# Mutating a nanobody against a bacterial DUF2171 protein

The target was a bacterial DUF2171 domain-containing protein, and the binder was a 112-residue nanobody (VHH).

Target sequence: MPDTSQIKEHMDVISSDKKTVGKVDHLEGADKIKLTKQSSPDGDHHHFIPVAWIDHVDQHVHLTKSGADITAHWEHEGRK

Starting nanobody: EVQLVESGGGLVQAGGSLRLSCVASGITLNDWYNAWYRQPPGNERDWVATIIDHTLYYADSVKGRFTVSRDNAKNTLYLQMNSLEPEDTATYYCWDHENYIWGQGTLVTVSS

Predicted starting complex, target first:
């Protein structure tokens, strides 16, 4: 499991094809990164990234998946 | 220099159509994450439509009337607005998620 201790608010989340997916809001529980509302298509809801998708963390959170794949499969806050 | 420049706004009667353009320079839109927002006079900026890769999202108030699209060869984001209503009157802004930048805005006025 990737080390999440370096993940902080404001960090950019970057896809494997180097697209900016969004910014970290905070870690949600042990297994998800909550992204800011502005990171979502409507600017008003959060999406979540599984920590299992993390490739590595430096000044940014780098994911193993492409931007298109992430935004097609990421979890939407308030899904009914 | 990175910028987004909107155009195509103007005065139109209710029921009419307009096509807005947003030309990017200093960056490429590159089939990624762009949006249109609008700010009605005296109000906050509201979300209108978003395109991520090939997926389109619309606010409920514009579904079926507005269409967002992107032409990567021209580095341009578009908003086709049909069946315009007076409530659509606003300054329309282009947003680029990759670089977190806004355009300068283009005014759309819909008269009854």

Residues are numbered sequentially along each chain, not by an antibody scheme. The target site included a loop and strand from Lys18 to Lys23, a loop from Gln38 to Gly43, and helical residues Gly67, Ala68 and Thr71, along with Asp12 and Trp74. All structures and outcomes here were computed, and binding was never measured.

Each design was made from, and compared with, the current lead, initially the starting nanobody. All mutations were in the binder.

## T50S+Y57L

The CDR2 pair T50S+Y57L was expected to reduce affinity. Binder Thr50 and Tyr57 had both rested against target Pro41, with Thr50 also hydrogen-bonding to its backbone. Smaller side chains may have covered the proline less well, but the new complex could not be modelled reliably.

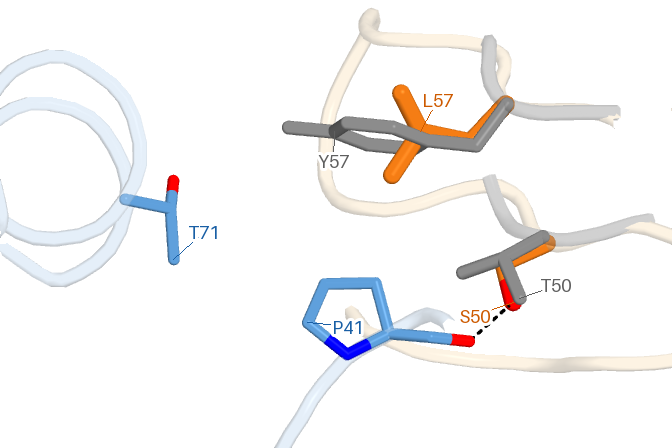
T50S+Y57L near target Pro41 and Thr71, with old side chains gray, new ones orange and target residues blue. Each close-up shows one of several predicted models, with close polar atoms joined by dashes; a bond that most other predictions lack is treated as absent in the text.

## Y33T

Y33T, in CDR1, was expected to reduce affinity sharply. The tyrosine had lain against target Ser39 and Pro41 and hydrogen-bonded to the backbone of Ser39 and Ser40. No dependable structure emerged, though threonine was probably too short to reach this loop.

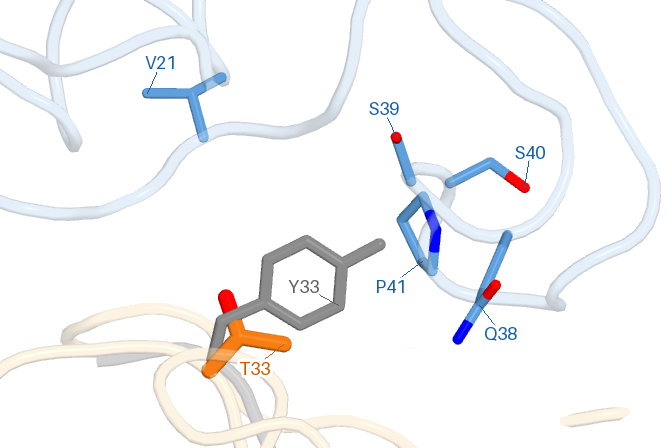
Y33T beside target Ser39, Ser40 and Pro41.

## E98Y

A large reduction in affinity was expected from E98Y in CDR3. The glutamate had contacted target Thr20, hydrogen-bonding to both its side chain and backbone. A rigid ring might not reproduce that geometry, although the variant's placement was uncertain.

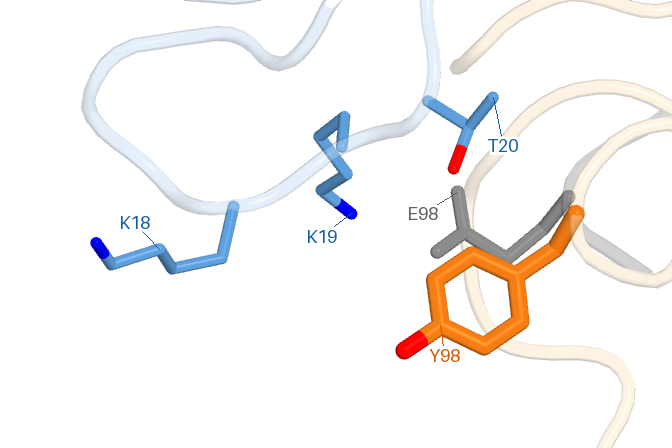
E98Y beside target Lys18, Lys19 and Thr20.

## N30K+T50F

Together, N30K and T50F were expected to reduce affinity greatly. Binder Asn30, in CDR1, had made a backbone hydrogen bond to target Lys19. Phenylalanine lacks the hydroxyl that suited binder Thr50 to the target's Pro41 backbone, but with paired mutations and no trustworthy model, the cause remained open.

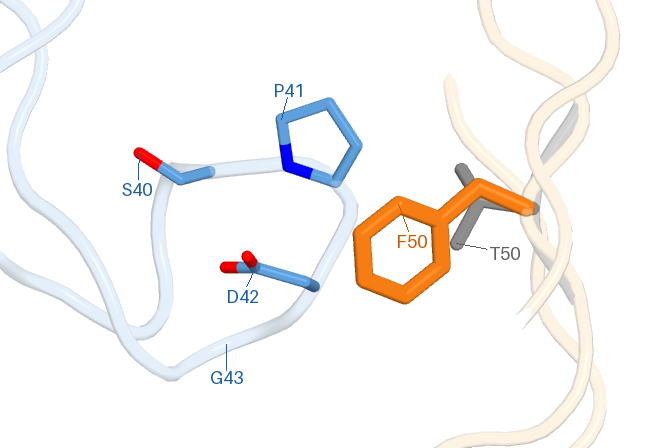
T50F laid onto the earlier design's pose, near target Pro41 and Asp42.

## W32Y

W32Y, in CDR1, was expected to reduce affinity substantially. The tryptophan had bridged target Lys19 and the helix at Gly67 and Thr71, while hydrogen-bonding to the Thr20 backbone. Tyrosine's contacts were unresolved, but its smaller ring and differently placed donor may not have served both roles.

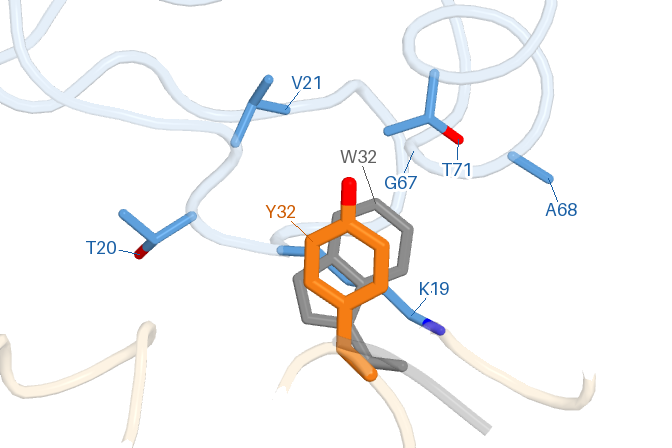
W32Y among target Lys19, Thr20, Gly67 and Thr71.

## N30D+E98D

Reduced affinity was expected for N30D+E98D. The original residues had hydrogen-bonded to target Lys19 and Thr20, respectively. Aspartate keeps glutamate's charge with less reach, which could have strained the Thr20 bonds, but the model was uncertain and N30D may have contributed.

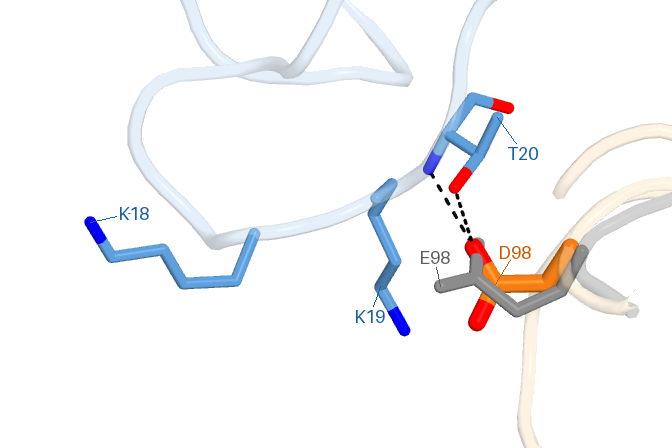
E98D beside target Lys18, Lys19 and Thr20.

## H97Q

The CDR3 mutation H97Q was expected to reduce affinity. The histidine had linked both target segments, bonding to the Val21 backbone and leaning on Ser39. Glutamine could not be placed with confidence; it can form similar hydrogen bonds, so the flat ring may have mattered.

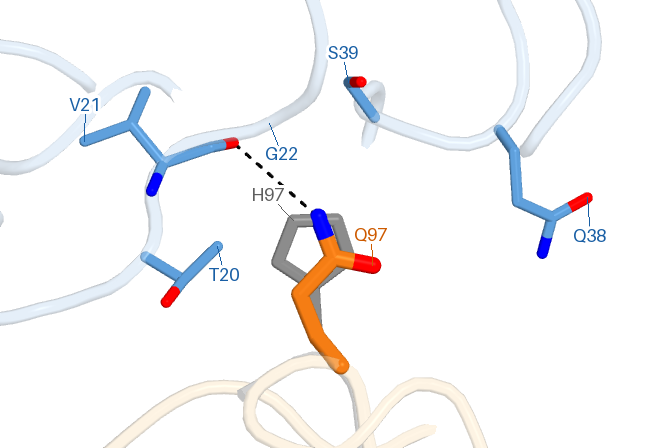
H97Q near target Val21 and Ser39.

## W32L

With W32L, affinity was expected to be much reduced. Leucine is hydrophobic but lacks tryptophan's donor for the target Thr20 backbone and its breadth for spanning Lys19 and the helix. That explanation was an inference, since no reliable complex was obtained.

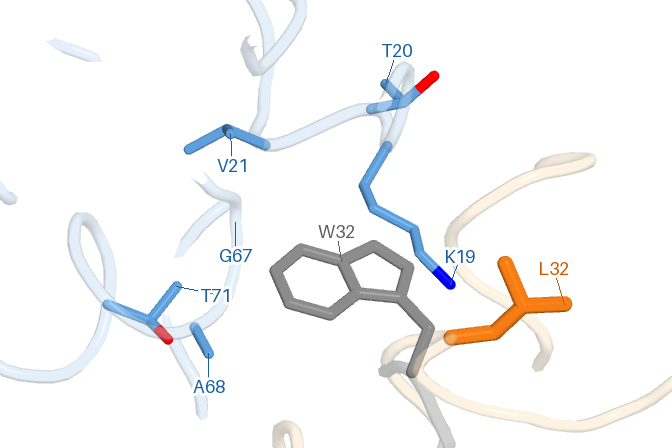
W32L overlaid on the earlier design's pose, near target Lys19, Thr20 and Gly67.

## W32E

W32E was expected to reduce affinity severely. Glutamate might in principle pair with target Lys19, but the prediction settled on no clear arrangement. Any attraction apparently failed to replace tryptophan's packing and backbone hydrogen bond.

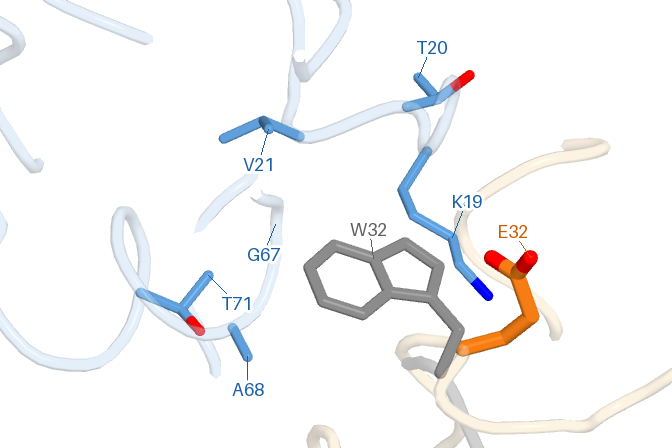
W32E overlaid on the earlier design's pose, near target Lys19, Thr20 and Thr71.

## Y33F+Y100Q

Y33F+Y100Q was expected to leave affinity about unchanged and was not adopted. Binder Phe33 still met target Ser39 and Pro41, without tyrosine's hydrogen bonds. In CDR3, Gln100 kept contact with target Lys23 but lost Tyr100's packing on Thr20 and bond to Asp12. Read alongside Y33T, this suggested that the ring at position 33 mattered more than its hydroxyl.

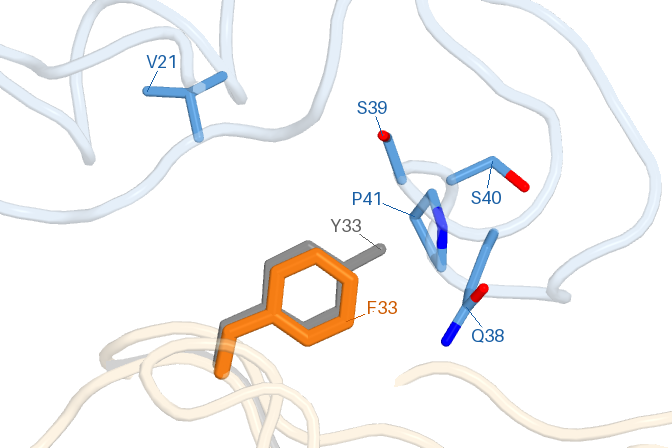
Y33F beside target Ser39, Ser40 and Pro41.

## E98K

The charge reversal E98K was expected to reduce affinity. Lysine's side chain cannot accept hydrogen bonds as glutamate's can, which may have disrupted the pairing with target Thr20. Its own contacts could not be established.

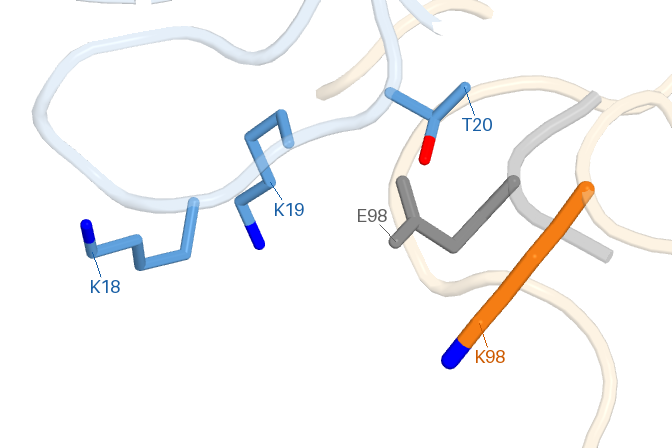
E98K beside target Lys18, Lys19 and Thr20.

## T50N

T50N was expected to reduce affinity markedly. Threonine had combined packing on target Pro41 with a bond to its backbone. The variant's structure was uncertain, but polarity alone seemed insufficient without threonine's compact, branched shape.

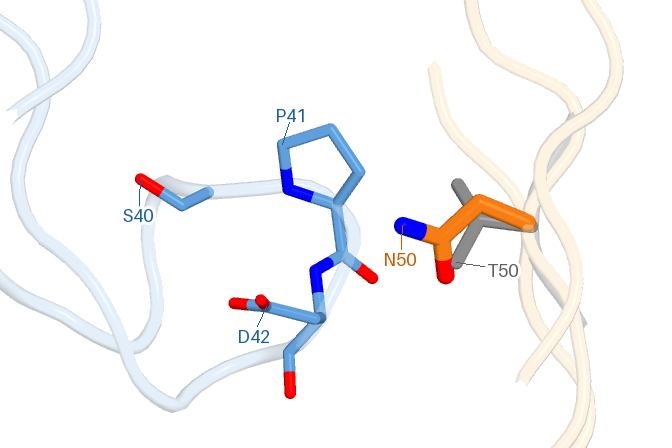
T50N laid onto the earlier design's pose, near target Ser40, Pro41 and Asp42.

## N30D+T50W

For N30D+T50W, a steep reduction in affinity was expected. The replaced residues had bonded to target Lys19 and Pro41, and no credible model showed what took their place. Tryptophan may have crowded the proline loop, though its effect was not separated from that of N30D.

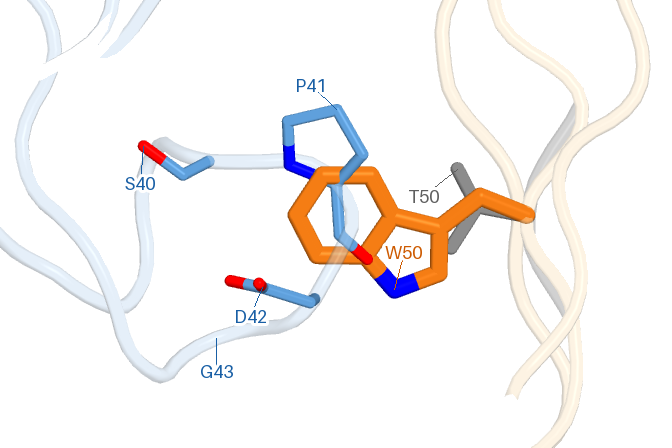
T50W laid onto the earlier design's pose, near target Pro41, Asp42 and Gly43.

## E98Q

E98Q was expected to enhance affinity greatly, and this design replaced the starting nanobody as the current lead. Glutamine preserved glutamate's contacts with target Thr20, added a hydrogen bond to it from the binder backbone, and settled against Lys19.

The two side chains have nearly the same reach, but a neutral amide donates as well as accepts hydrogen bonds and is easier to withdraw from water. This plausibly suited the target's exposed backbone, even with lysines nearby.

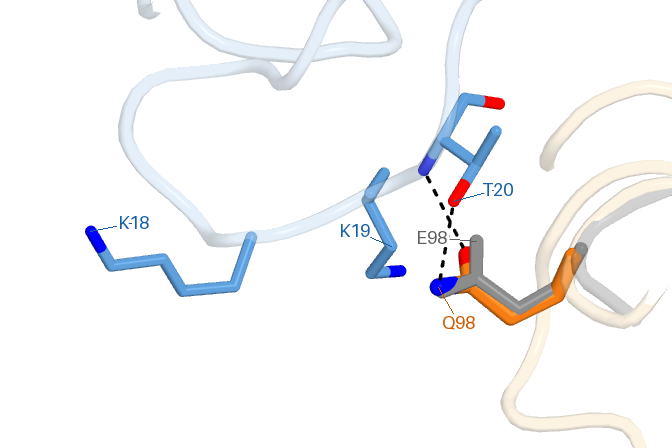
E98Q beside target Lys18, Lys19 and Thr20.

## Y33W+D53Y

Y33W+D53Y was expected to enhance affinity strongly, and both mutations joined E98Q in the current lead. Binder Trp33 exchanged tyrosine's hydrogen bonds for broader packing across target Ser39, Ser40, Pro41 and Trp74. In CDR2, Tyr53 only grazed target Ala68, against which Asp53 had rested. Elsewhere, binder Asn30 lost its bond to target Lys19, and binder His97 its contact with Ser39.

The larger aromatic surface offered a plausible explanation, but neither mutation was tried alone, so the credit belonged to the pair.

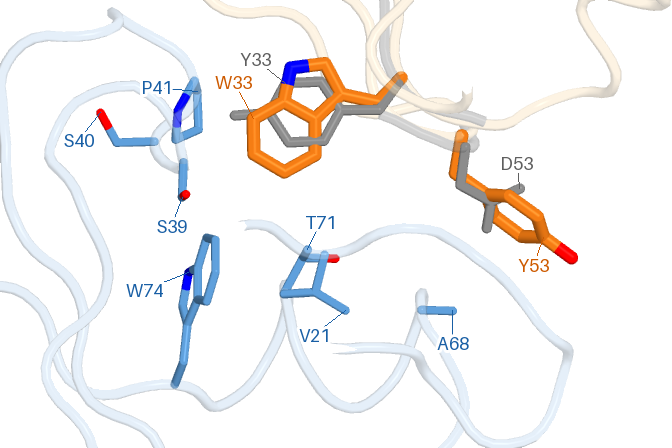
Y33W+D53Y near target Ser39, Pro41, Ala68 and Trp74.

## W32M+I52F

A major reduction in affinity was expected from W32M+I52F. Binder Trp32 had covered target Lys19, Thr20 and Gly67 and bonded to the Thr20 backbone, while CDR2's Ile52 touched target Pro41 and Thr71. The new interface was unresolved. The result matched other replacements of Trp32, although the bulkier Phe52 may also have interfered.

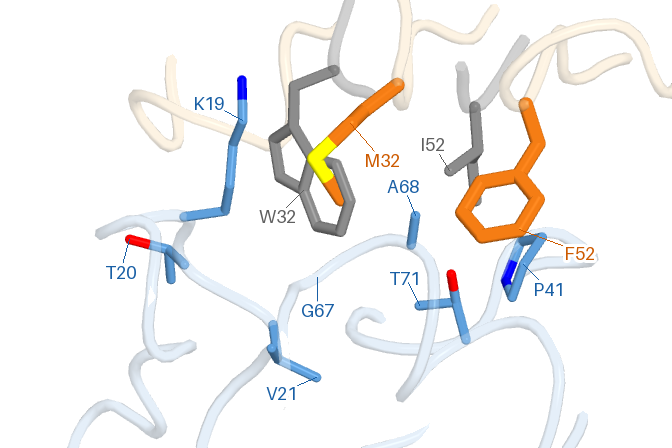
W32M+I52F near target Lys19, Thr20, Pro41 and Thr71.

## Y100L

Y100L was expected to reduce affinity. Leucine still touched target Thr20 but gave up tyrosine's bond to Asp12 and contact with Lys23. Binder Ile52 and Gln98 also lost packing on target Thr71 and Thr20, respectively. A new bond from binder Tyr37 to target Gln38 apparently did not compensate.

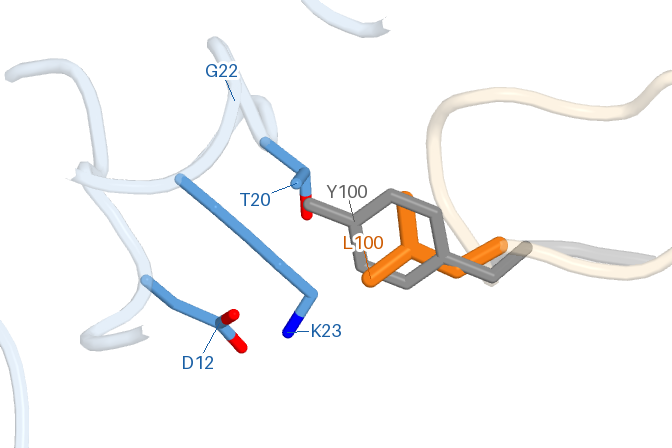
Y100L among target Asp12, Thr20 and Lys23.

## Q98S

With Q98S, reduced affinity was expected. Serine kept only the bond from its own backbone to target Thr20, losing glutamine's other bonds to Lys18 and Thr20 and its packing on Lys19 and Thr20. Binder Tyr37 and Trp95 gained contacts with target Gln38, and binder Tyr53 bonded to target Asp17, but the lost reach seemed to outweigh these gains.

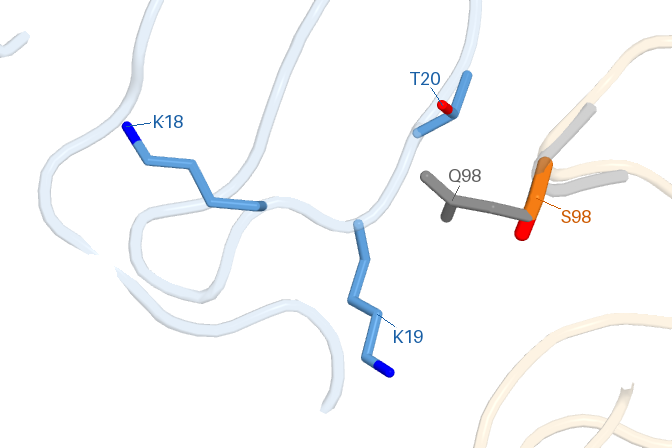
Q98S beside target Lys18, Lys19 and Thr20.

## W33L+Y100W

W33L+Y100W was expected to make little difference to affinity, so the current lead stayed. Binder Leu33 touched only target Pro41, whereas Trp100 lost the Asp12 bond but spread beyond Thr20 and Lys23 to Gly22, Gln38 and Ser39. Other binder residues gained contacts with target Gln38 and Ala68 and lost some with Pro41 and Thr71. Wider packing at position 100 may have offset the smaller residue at 33.

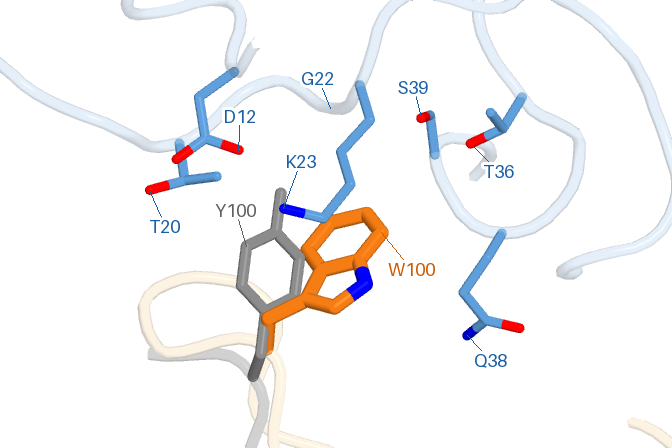
Y100W among target Thr20, Gly22, Lys23, Gln38 and Ser39.

## Y33W+D53Y+E98Q

The best design overall carried Y33W+D53Y+E98Q, which together were expected to enhance affinity greatly over the start. Its interface was predicted with confidence.

Final nanobody: EVQLVESGGGLVQAGGSLRLSCVASGITLNDWWNAWYRQPPGNERDWVATIIYHTLYYADSVKGRFTVSRDNAKNTLYLQMNSLEPEDTATYYCWDHQNYIWGQGTLVTVSS

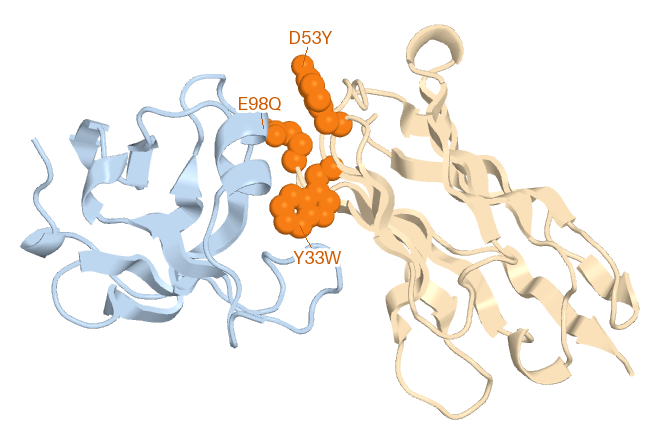
The final complex, with the target pale blue, the binder pale orange and side chains that differ from the start as orange spheres.

## What this target wants from a binder

Along target Lys18 to Lys23, the predictions favored close packing combined with hydrogen bonds to the backbone, supplied by binder Trp32, His97 and Gln98. Every design that replaced Trp32 fared far worse. Position 98 did best with a long, neutral amide, ahead of charged, short or aromatic alternatives.

Around target Pro41, they favored keeping the compact Thr50 amid binder Ile52, Tyr57 and framework Trp47, although Trp47 was never varied and the other two neighbors changed only in pairs. Asparagine at position 50 was disfavored, as were the paired designs carrying serine or a large ring there.

At binder position 33, the preferred choice was tryptophan, accompanied by Tyr53. Threonine was one to avoid, and leucine was tolerated in combination with Trp100. Position 100 appeared more flexible: tyrosine, glutamine and tryptophan all reached target Lys23, the latter two in paired designs, whereas the disfavored leucine did not.